# Reshaping a minibinder against elongation factor 1-beta

Our target was elongation factor 1-beta from Euryarchaeota.

Here is the target's sequence: MGEVVATLKIMPESPDVDLEALKAAIQAAMPAEAEFHKIEEEPIAFGLVALNLIFIIEDGEGGTESTEEAMAKLADVASVEITDTRRLM

And here is the 93-residue minibinder we started from: SREEREERRDSRELRRLLEEYAREYPDSPEAKAAKFRAAQFLAAGHLNRRLYDRIMAALEKAPPSETLRRIVEAVRRVARHRERLAEERRRRQ

Predicted structure:
Amino acid sequence: MGEVVATLKIMPESPDVDLEALKAAIQAAMPAEAEFHKIEEEPIAFGLVALNLIFIIEDGEGGTESTEEAMAKLADVASVEITDTRRLM
Amino acid sequence: SREEREERRDSRELRRLLEEYAREYPDSPEAKAAKFRAAQFLAAGHLNRRLYDRIMAALEKAPPSETLRRIVEAVRRVARHRERLAEERRRRQ
């Protein structure tokens, strides 16, 4: 049974977003087929701090799309982008 | 690739212009919003149409200056590079 580790870059809607509340909302929104691993903060510029969600899915059980859709629906999220996928061997 | 190098060059220029603009308008809420949207646009690894539309709308509201005009032009160039790179990827797939 193979696993895939994916990273989803999540951009907050504004510089005023409460990042700890957003992290909690992200964790709560995880779809059943995806296993939450961690969120890393990535400060960028001009008040923007991206949140990198690292999660695990089983190989062959769809892709990252359900997680992307779930996070894109959150009110405090401006955009989402998969930036890395790696197969665990 | 040449397109990737050009995108990086124009992205660096956009970053420099945003720092210059920050010095011109350090306390303007509209300038701060435009800079935040530009950071989101730059941090995306591809052309994101929603982010592009949002930065263009924010730039429309920001205080006008020669630096702002150059920012608008740089955003358009970066977007064009990213669109061409996406087209290249589709042709190879």

Nothing was measured in a lab: every structure and every effect on binding was a computed prediction.

## Trial 1

Let's begin with Ala43→Trp and Asn48→Tyr in the binder. This variant was predicted to be a far worse binder than the template, meaning the best design so far, here the starting one.

Ala43, in helix 2, had nestled against the target's Met11 and Ile44, with its backbone hydrogen-bonded to Lys9. Asn48, in a loop, had only grazed the target's Ser79. The variant could not be placed reliably on the target. Perhaps tryptophan was too large for alanine's spot, though we cannot separate the two mutations. Neither was kept.

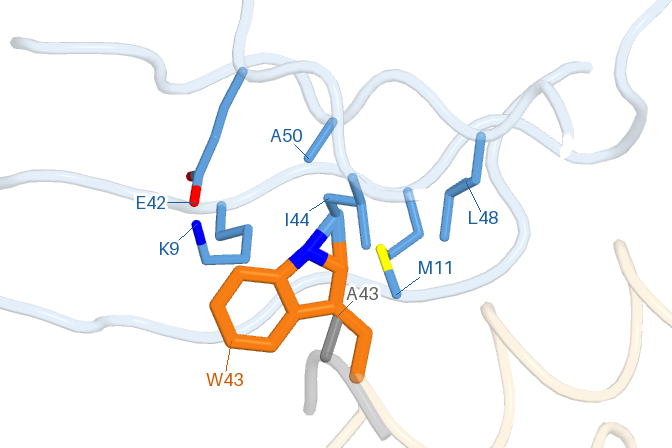
Ala43→Trp, with the old side chain gray, the new one orange, and target residues including Lys9, Met11 and Ile44 blue. Each close-up shows one of several predicted models, with close polar atoms joined by dashes; the description keeps to bonds found in a majority of the models.

## Trial 2

With Arg15→Leu and Lys35→Thr in place, the binder was predicted to outbind the template.

In helix 1, Arg15 had made no lasting contact, whereas leucine settled against the target's Phe46. Position 35, in helix 2, touched that same ring before and after. Trading two long, charged side chains for shorter, neutral ones plausibly suited an aromatic neighbor. Both mutations entered the template.

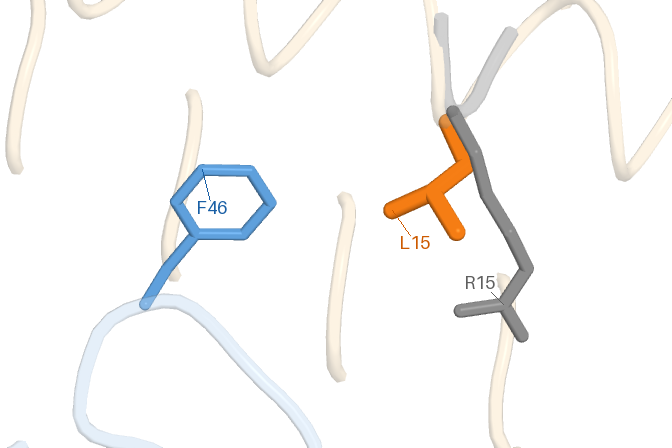
Arg15→Leu beside the target's Phe46.

## Trial 3

Next came Glu19→Gln and Leu51→Asn, which together weakened predicted binding.

Position 19, in helix 1, stayed against the target's Phe46. But where Leu51, in helix 3, had rested on the target's Ser79, asparagine hardly reached it. That lost packing may have been the cost, and the template stayed as it was.

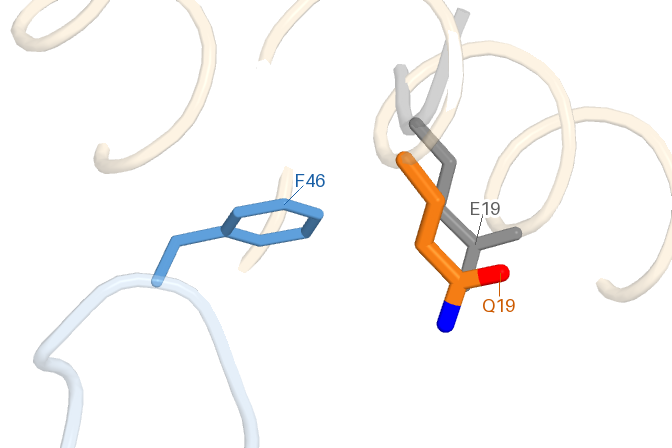
Glu19→Gln with the target's Phe46.

## Trial 4

For Leu15→Met and Phe36→Asn, the computed result was weaker binding.

Consider how much Phe36, in helix 2, had covered: the target's Glu13, Ser14, Pro15, Gly47 and Leu48. Asparagine kept the Pro15 contact and hydrogen-bonded to Glu13's backbone, but gave up the rest. Met15 reached the target's Ala45 as well as Phe46, and the binder's Gln40 gained contacts, while its Ala39 lost Leu48. The additions apparently could not replace a broad ring bridging two stretches of the target. We kept neither mutation.

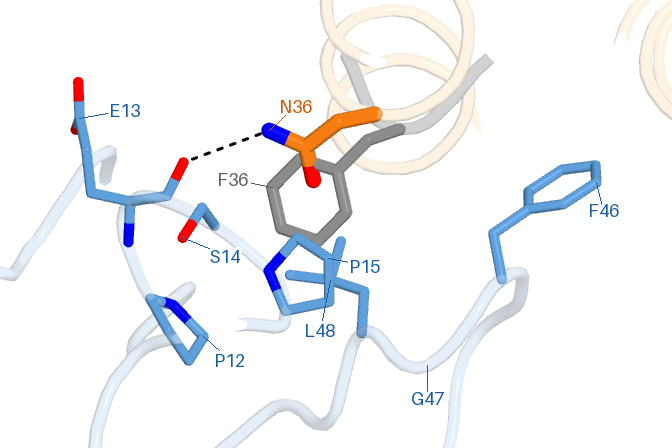
Phe36→Asn among target residues including Glu13, Pro15 and Leu48.

## Trial 5

The binding prediction for Ala39→Glu and Gly45→Gln was a large loss.

Ala39, in helix 2, had lain against the target's Leu48, while the loop residue Gly45 had just brushed the target's Glu81. No dependable arrangement emerged for the variant, so we can only infer a cause: a charge pressed against leucine, or a loop that needed glycine's flexibility. The pair was dropped.

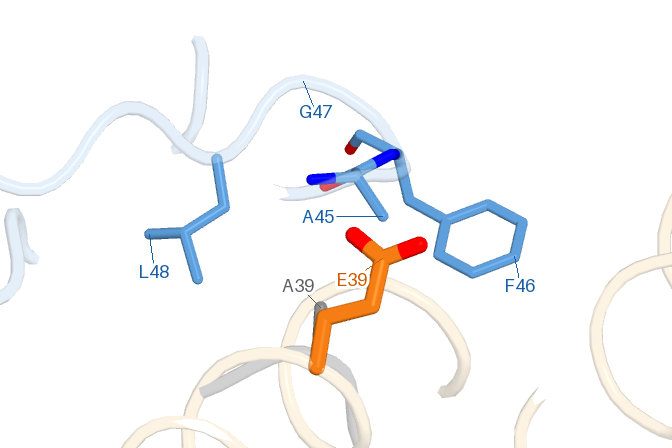
Ala39→Glu, with the variant overlaid on the earlier design's pose, near the target's Ala45, Phe46, Gly47 and Leu48.

## Trial 6

The variant carrying Leu18→Val and Ala39→Phe was modelled as a much poorer binder than the template.

Leu18, in helix 1, had touched the target's Phe46, and Ala39 its Leu48. Afterward, the binder's position was uncertain. Phenylalanine is nonpolar, so if position 39 was responsible, crowding is the likelier explanation. Valine's weaker preference for helices may also have mattered. The template stood.

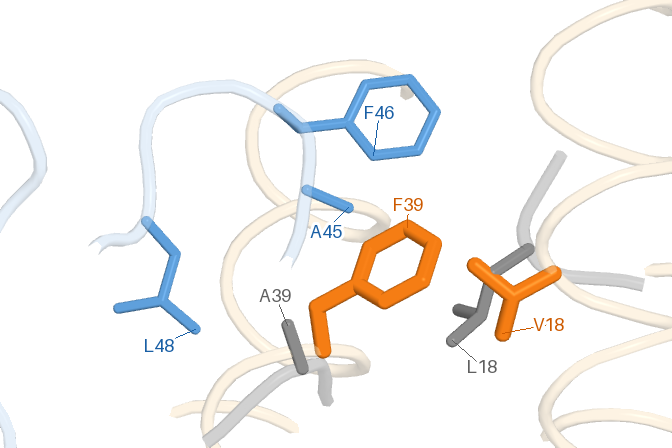
Ala39→Phe and Leu18→Val with the target's Ala45, Phe46 and Leu48.

## Trial 7

With Thr35→Ile and Ala39→Met, the binder was expected to underperform the template.

Isoleucine preserved the contact with the target's Phe46, and methionine spread beyond Leu48 to the target's Ile44, Ala45 and Phe46. Meanwhile, the binder's Leu15 came away from Phe46. So a side chain can touch more without improving the design; here the added bulk may have displaced a useful neighbor. Neither mutation went forward.

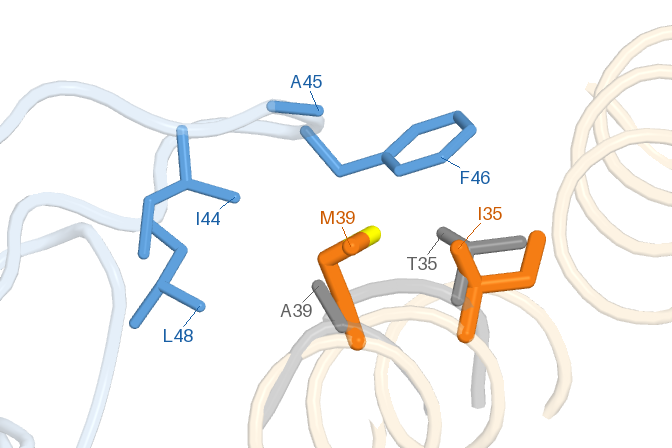
Ala39→Met and Thr35→Ile beside the target's Ile44, Ala45, Phe46 and Leu48.

## Trial 8

Putting Leu15→Tyr and Ala39→Asp into the binder sharply weakened computed binding.

The old residues had met nonpolar target side chains, Leu15 at Phe46 and Ala39 at Leu48. The new complex was too uncertain to read contacts from. Aspartate is fairly small, but shielding its charge from water is costly, and tyrosine may have added crowding. Both were discarded.

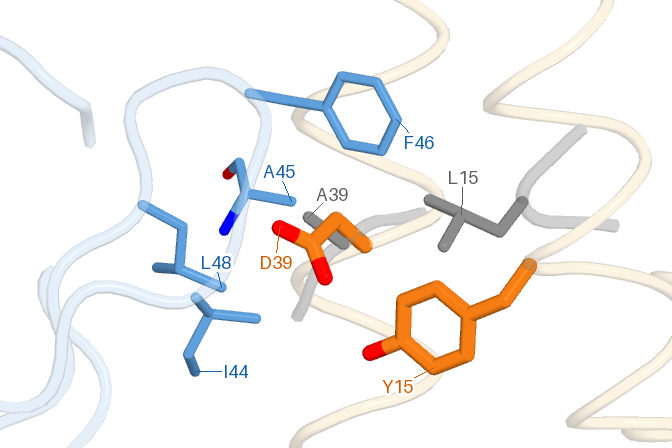
Ala39→Asp and Leu15→Tyr near the target's Ile44, Ala45, Phe46 and Leu48.

## Trial 9

The calculation for Phe36→Met and Arg37→Ile gave far weaker binding.

These neighbors in helix 2 had both engaged the target's Glu13. Phe36 had leaned on it, while Arg37 had formed a salt bridge with its side chain and a hydrogen bond to its backbone. Isoleucine's side chain can do neither, and methionine lacks a flat ring, which might explain why no convincing binding arrangement remained. The template was unchanged.

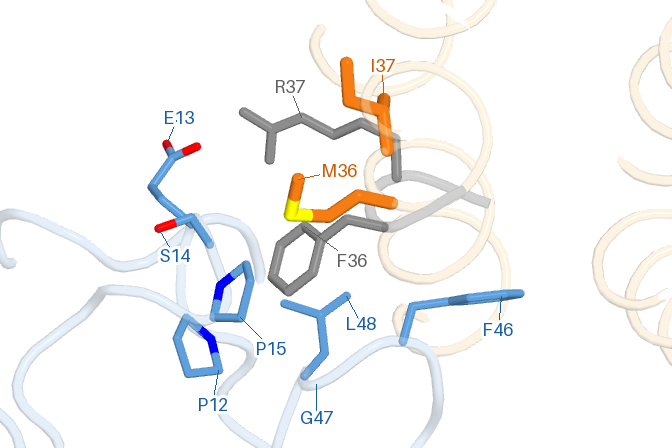
Phe36→Met and Arg37→Ile with target residues including Glu13, Pro15 and Leu48.

## Trial 10

For Glu19→Asp and Arg37→Asp, the predicted verdict on binding was a loss.

The shorter Asp19 only skimmed the target's Phe46. Asp37 held no stable contact, having brought a negative charge where arginine had paired with the target's negative Glu13. The binder's Arg54 gained a hydrogen bond to Glu13's backbone, but its Ala43 lost the one to Lys9. The charge reversal is a reasonable suspect, and we retained neither mutation.

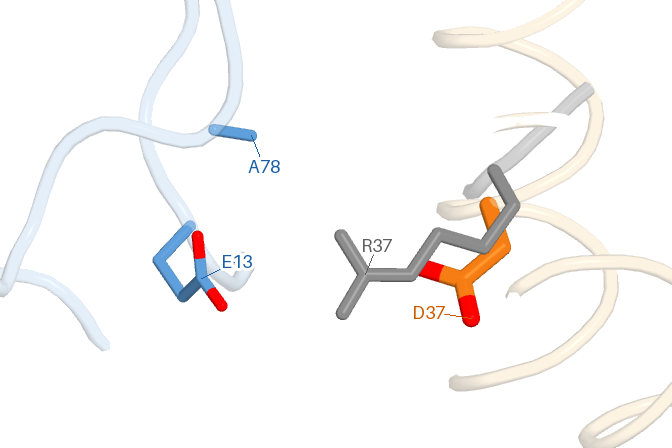
Arg37→Asp with the target's Glu13 and Ala78.

## Trial 11

The Glu19→Leu and Leu51→Met variant was, by prediction, a worse binder than the template.

Leu19 still lay against the target's Phe46, but Met51 made only glancing contact with the target's Ser79. Remember that asparagine had slipped there too. Since a polar and a nonpolar replacement both loosened the contact, leucine's shape may have been what counted. This pair was set aside.

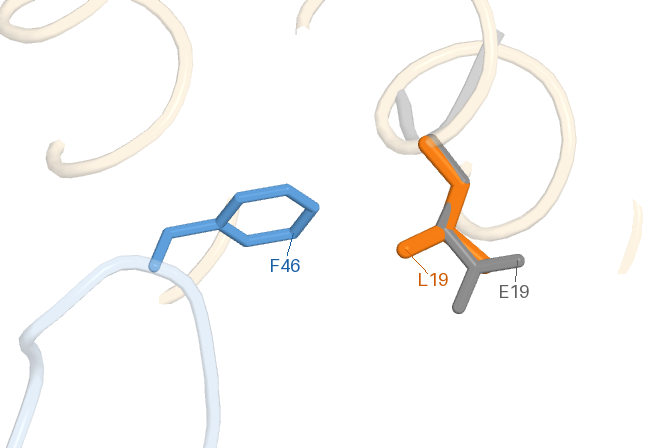
Glu19→Leu next to the target's Phe46.

## Trial 12

Carrying Pro29→Glu and His46→Lys, the binder was predicted to hold the target more tightly than the template did.

Position 29, in helix 2, had no persistent target contact either way. In the loop, His46 had both touched and hydrogen-bonded to the target's Glu81, yet lysine scarcely met it. The contacts don't explain this result, although longer-range attraction between lysine and glutamate is conceivable. Both mutations joined the template.

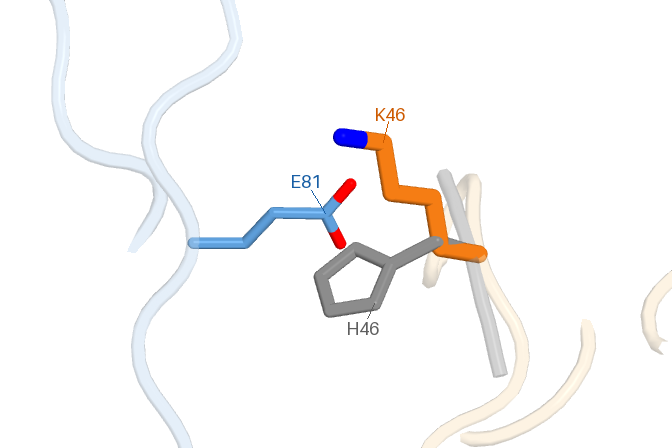
His46→Lys beside the target's Glu81.

## Trial 13

Introducing Thr35→Phe and Ala43→Tyr greatly reduced modelled binding.

Both put rings in place of small helix 2 residues: Thr35 had sat against the target's Phe46, and Ala43 against its Met11 and Ile44. As when position 43 held tryptophan, the binder found no trustworthy placement. That suggests limited room there, though each ring arrived with a second mutation. We stayed with the template.

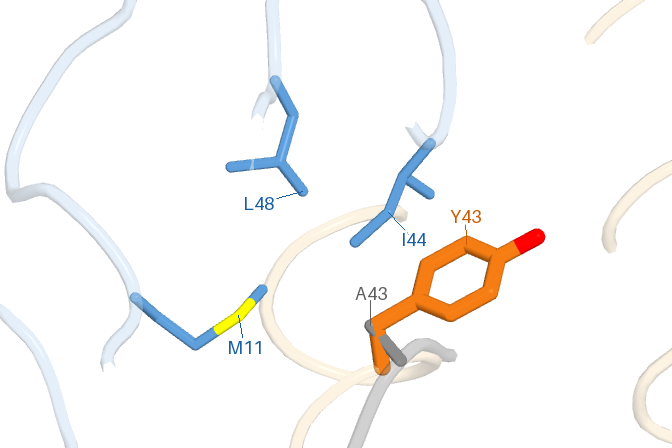
Ala43→Tyr near the target's Met11, Ile44 and Leu48.

## Trial 14

Computed binding for Leu18→Ala and Leu51→His came out weaker.

Ala18 still touched the target's Phe46. His51 stayed on the target's Ser79 and added a hydrogen bond to it, and the binder's Arg50 gained a salt bridge with the target's Glu13. These contacts offer no clear reason for the loss, though new polar bonds do not always repay the cost of shedding water. The variant was not adopted.

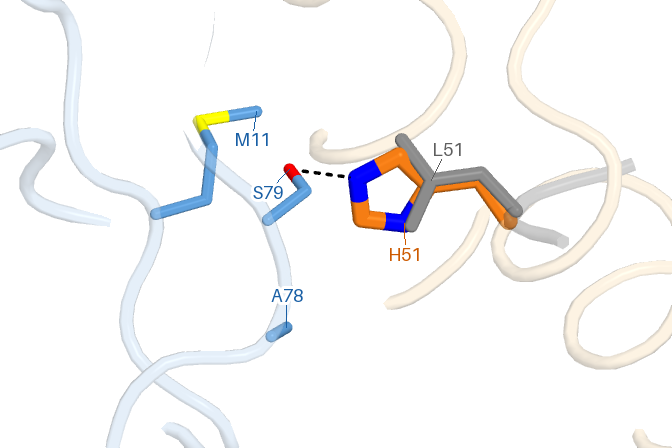
Leu51→His with the target's Met11, Ala78 and Ser79.

## Trial 15

The call on Phe36→Ile and Ala44→Tyr was a drop in predicted binding.

Of the target residues Phe36 had covered, isoleucine retained only Pro15. In the loop, Ala44 had lightly touched the target's Met11 and Glu81; tyrosine pressed against Ser79 and Glu81 and hydrogen-bonded to Val80's backbone. The binder's Ala39 switched from Leu48 to Phe46, and the target's Met11 lost Ala43 but gained Gln40. Again, new contacts seemingly failed to make up for the missing ring, and neither mutation was kept.

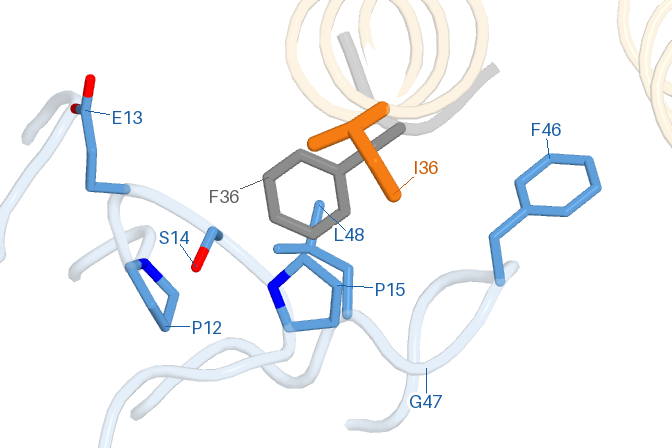
Phe36→Ile among target residues including Glu13, Pro15 and Leu48.

## Trial 16

The variant with Glu19→Pro and Ala44→Ser was expected to bind far worse than the template.

Pro19 lay against the target's Phe46, which Glu19 only brushed in this template, and Ser44 hydrogen-bonded to the target's Glu81. However, the binder's Leu15 lost Phe46 and its Ala39 lost Leu48. Proline lacks the backbone hydrogen that helps hold a helix together, so it may have distorted helix 1. Both mutations were left behind.

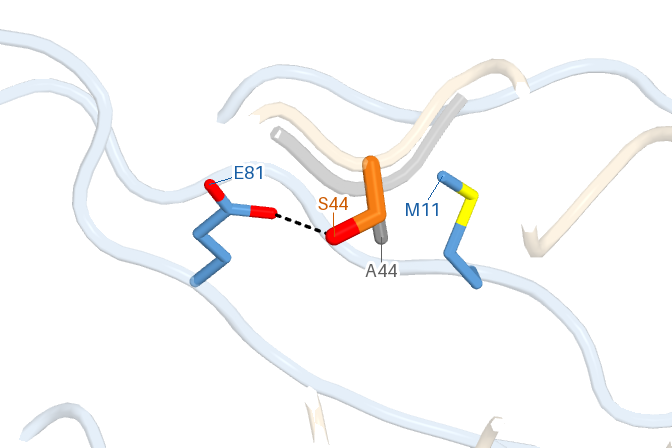
Ala44→Ser with the target's Met11 and Glu81.

## Trial 17

With Leu18→Ala and Glu19→Lys in place, the binder surpassed the template in predicted binding.

Ala18 stayed on the target's Phe46, and Lys19 made fuller contact with that ring than glutamate had, while the binder's Leu15 let go. Lysine can offer an aromatic ring both a hydrocarbon stem and a positive charge, which may have helped. Notice that Leu18→Ala had also appeared in a losing pair, so its own contribution remained unknown. Both mutations were carried forward.

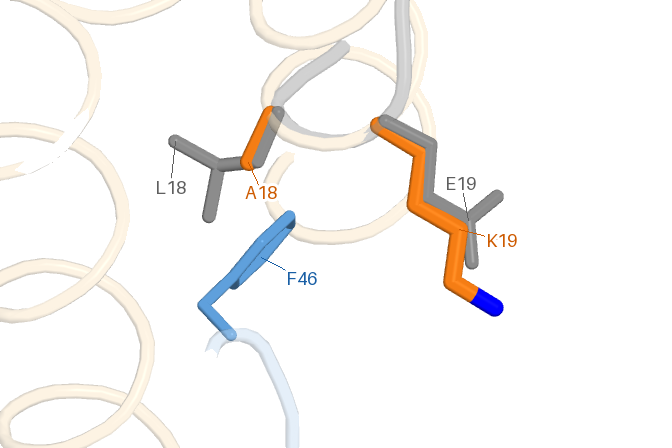
Leu18→Ala and Glu19→Lys beside the target's Phe46.

## What this target wants from a binder

That brought us to the best design overall, carrying Arg15→Leu, Leu18→Ala, Glu19→Lys, Pro29→Glu, Lys35→Thr and His46→Lys. It was predicted to bind far better than the start, with a confidently modelled interface.

Here is its sequence: SREEREERRDSRELLRLAKEYAREYPDSEEAKAATFRAAQFLAAGKLNRRLYDRIMAALEKAPPSETLRRIVEAVRRVARHRERLAEERRRRQ

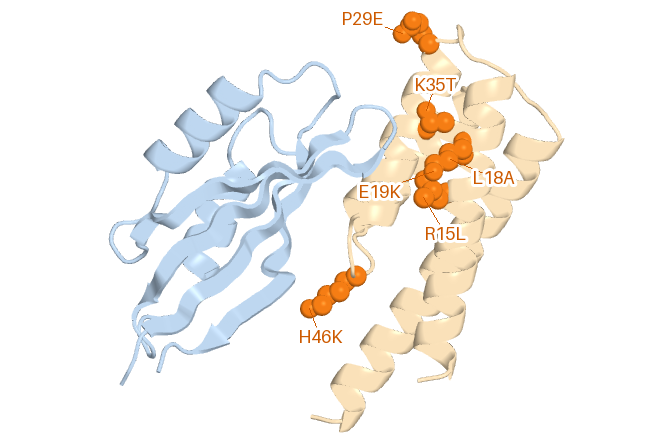
The whole final complex, with the target pale blue, the binder pale orange, and side chains that differ from the start as orange spheres.

So what should you take away? Mutations always came in pairs, so lessons about single positions are inferences.

The predictions favored an interface centered on the binder's helix 2. They favored a broad ring, Phe36, spanning the target's Glu13 to Pro15 and Gly47 to Leu48. They favored positive Arg37 facing the target's Glu13, supported by Arg54 from helix 3. And they favored alanines at 39 and 43, where the helix lay against the target's nonpolar Met11, Ile44, Ala45 and Leu48. The binder's Gln40, never varied, hydrogen-bonded to the backbone of the target's Pro12.

Around the target's Phe46 there was more freedom, and the preferred combination was compact Ala18 and Thr35 alongside the long, positive Lys19. Elsewhere, the best design kept Leu51 on the target's Ser79, hydrogen-bonded Arg50 to the backbone of the target's Ala78, and met the target's Glu81 through the backbones of Gly45 and Lys46.

Finally, the predictions argued against bulk or negative charge at binder position 39, large rings at 43, proline at 19, and replacing Phe36, Arg37 or Leu51. They favored preserving the close fit of helix 2 over adding contacts at its expense.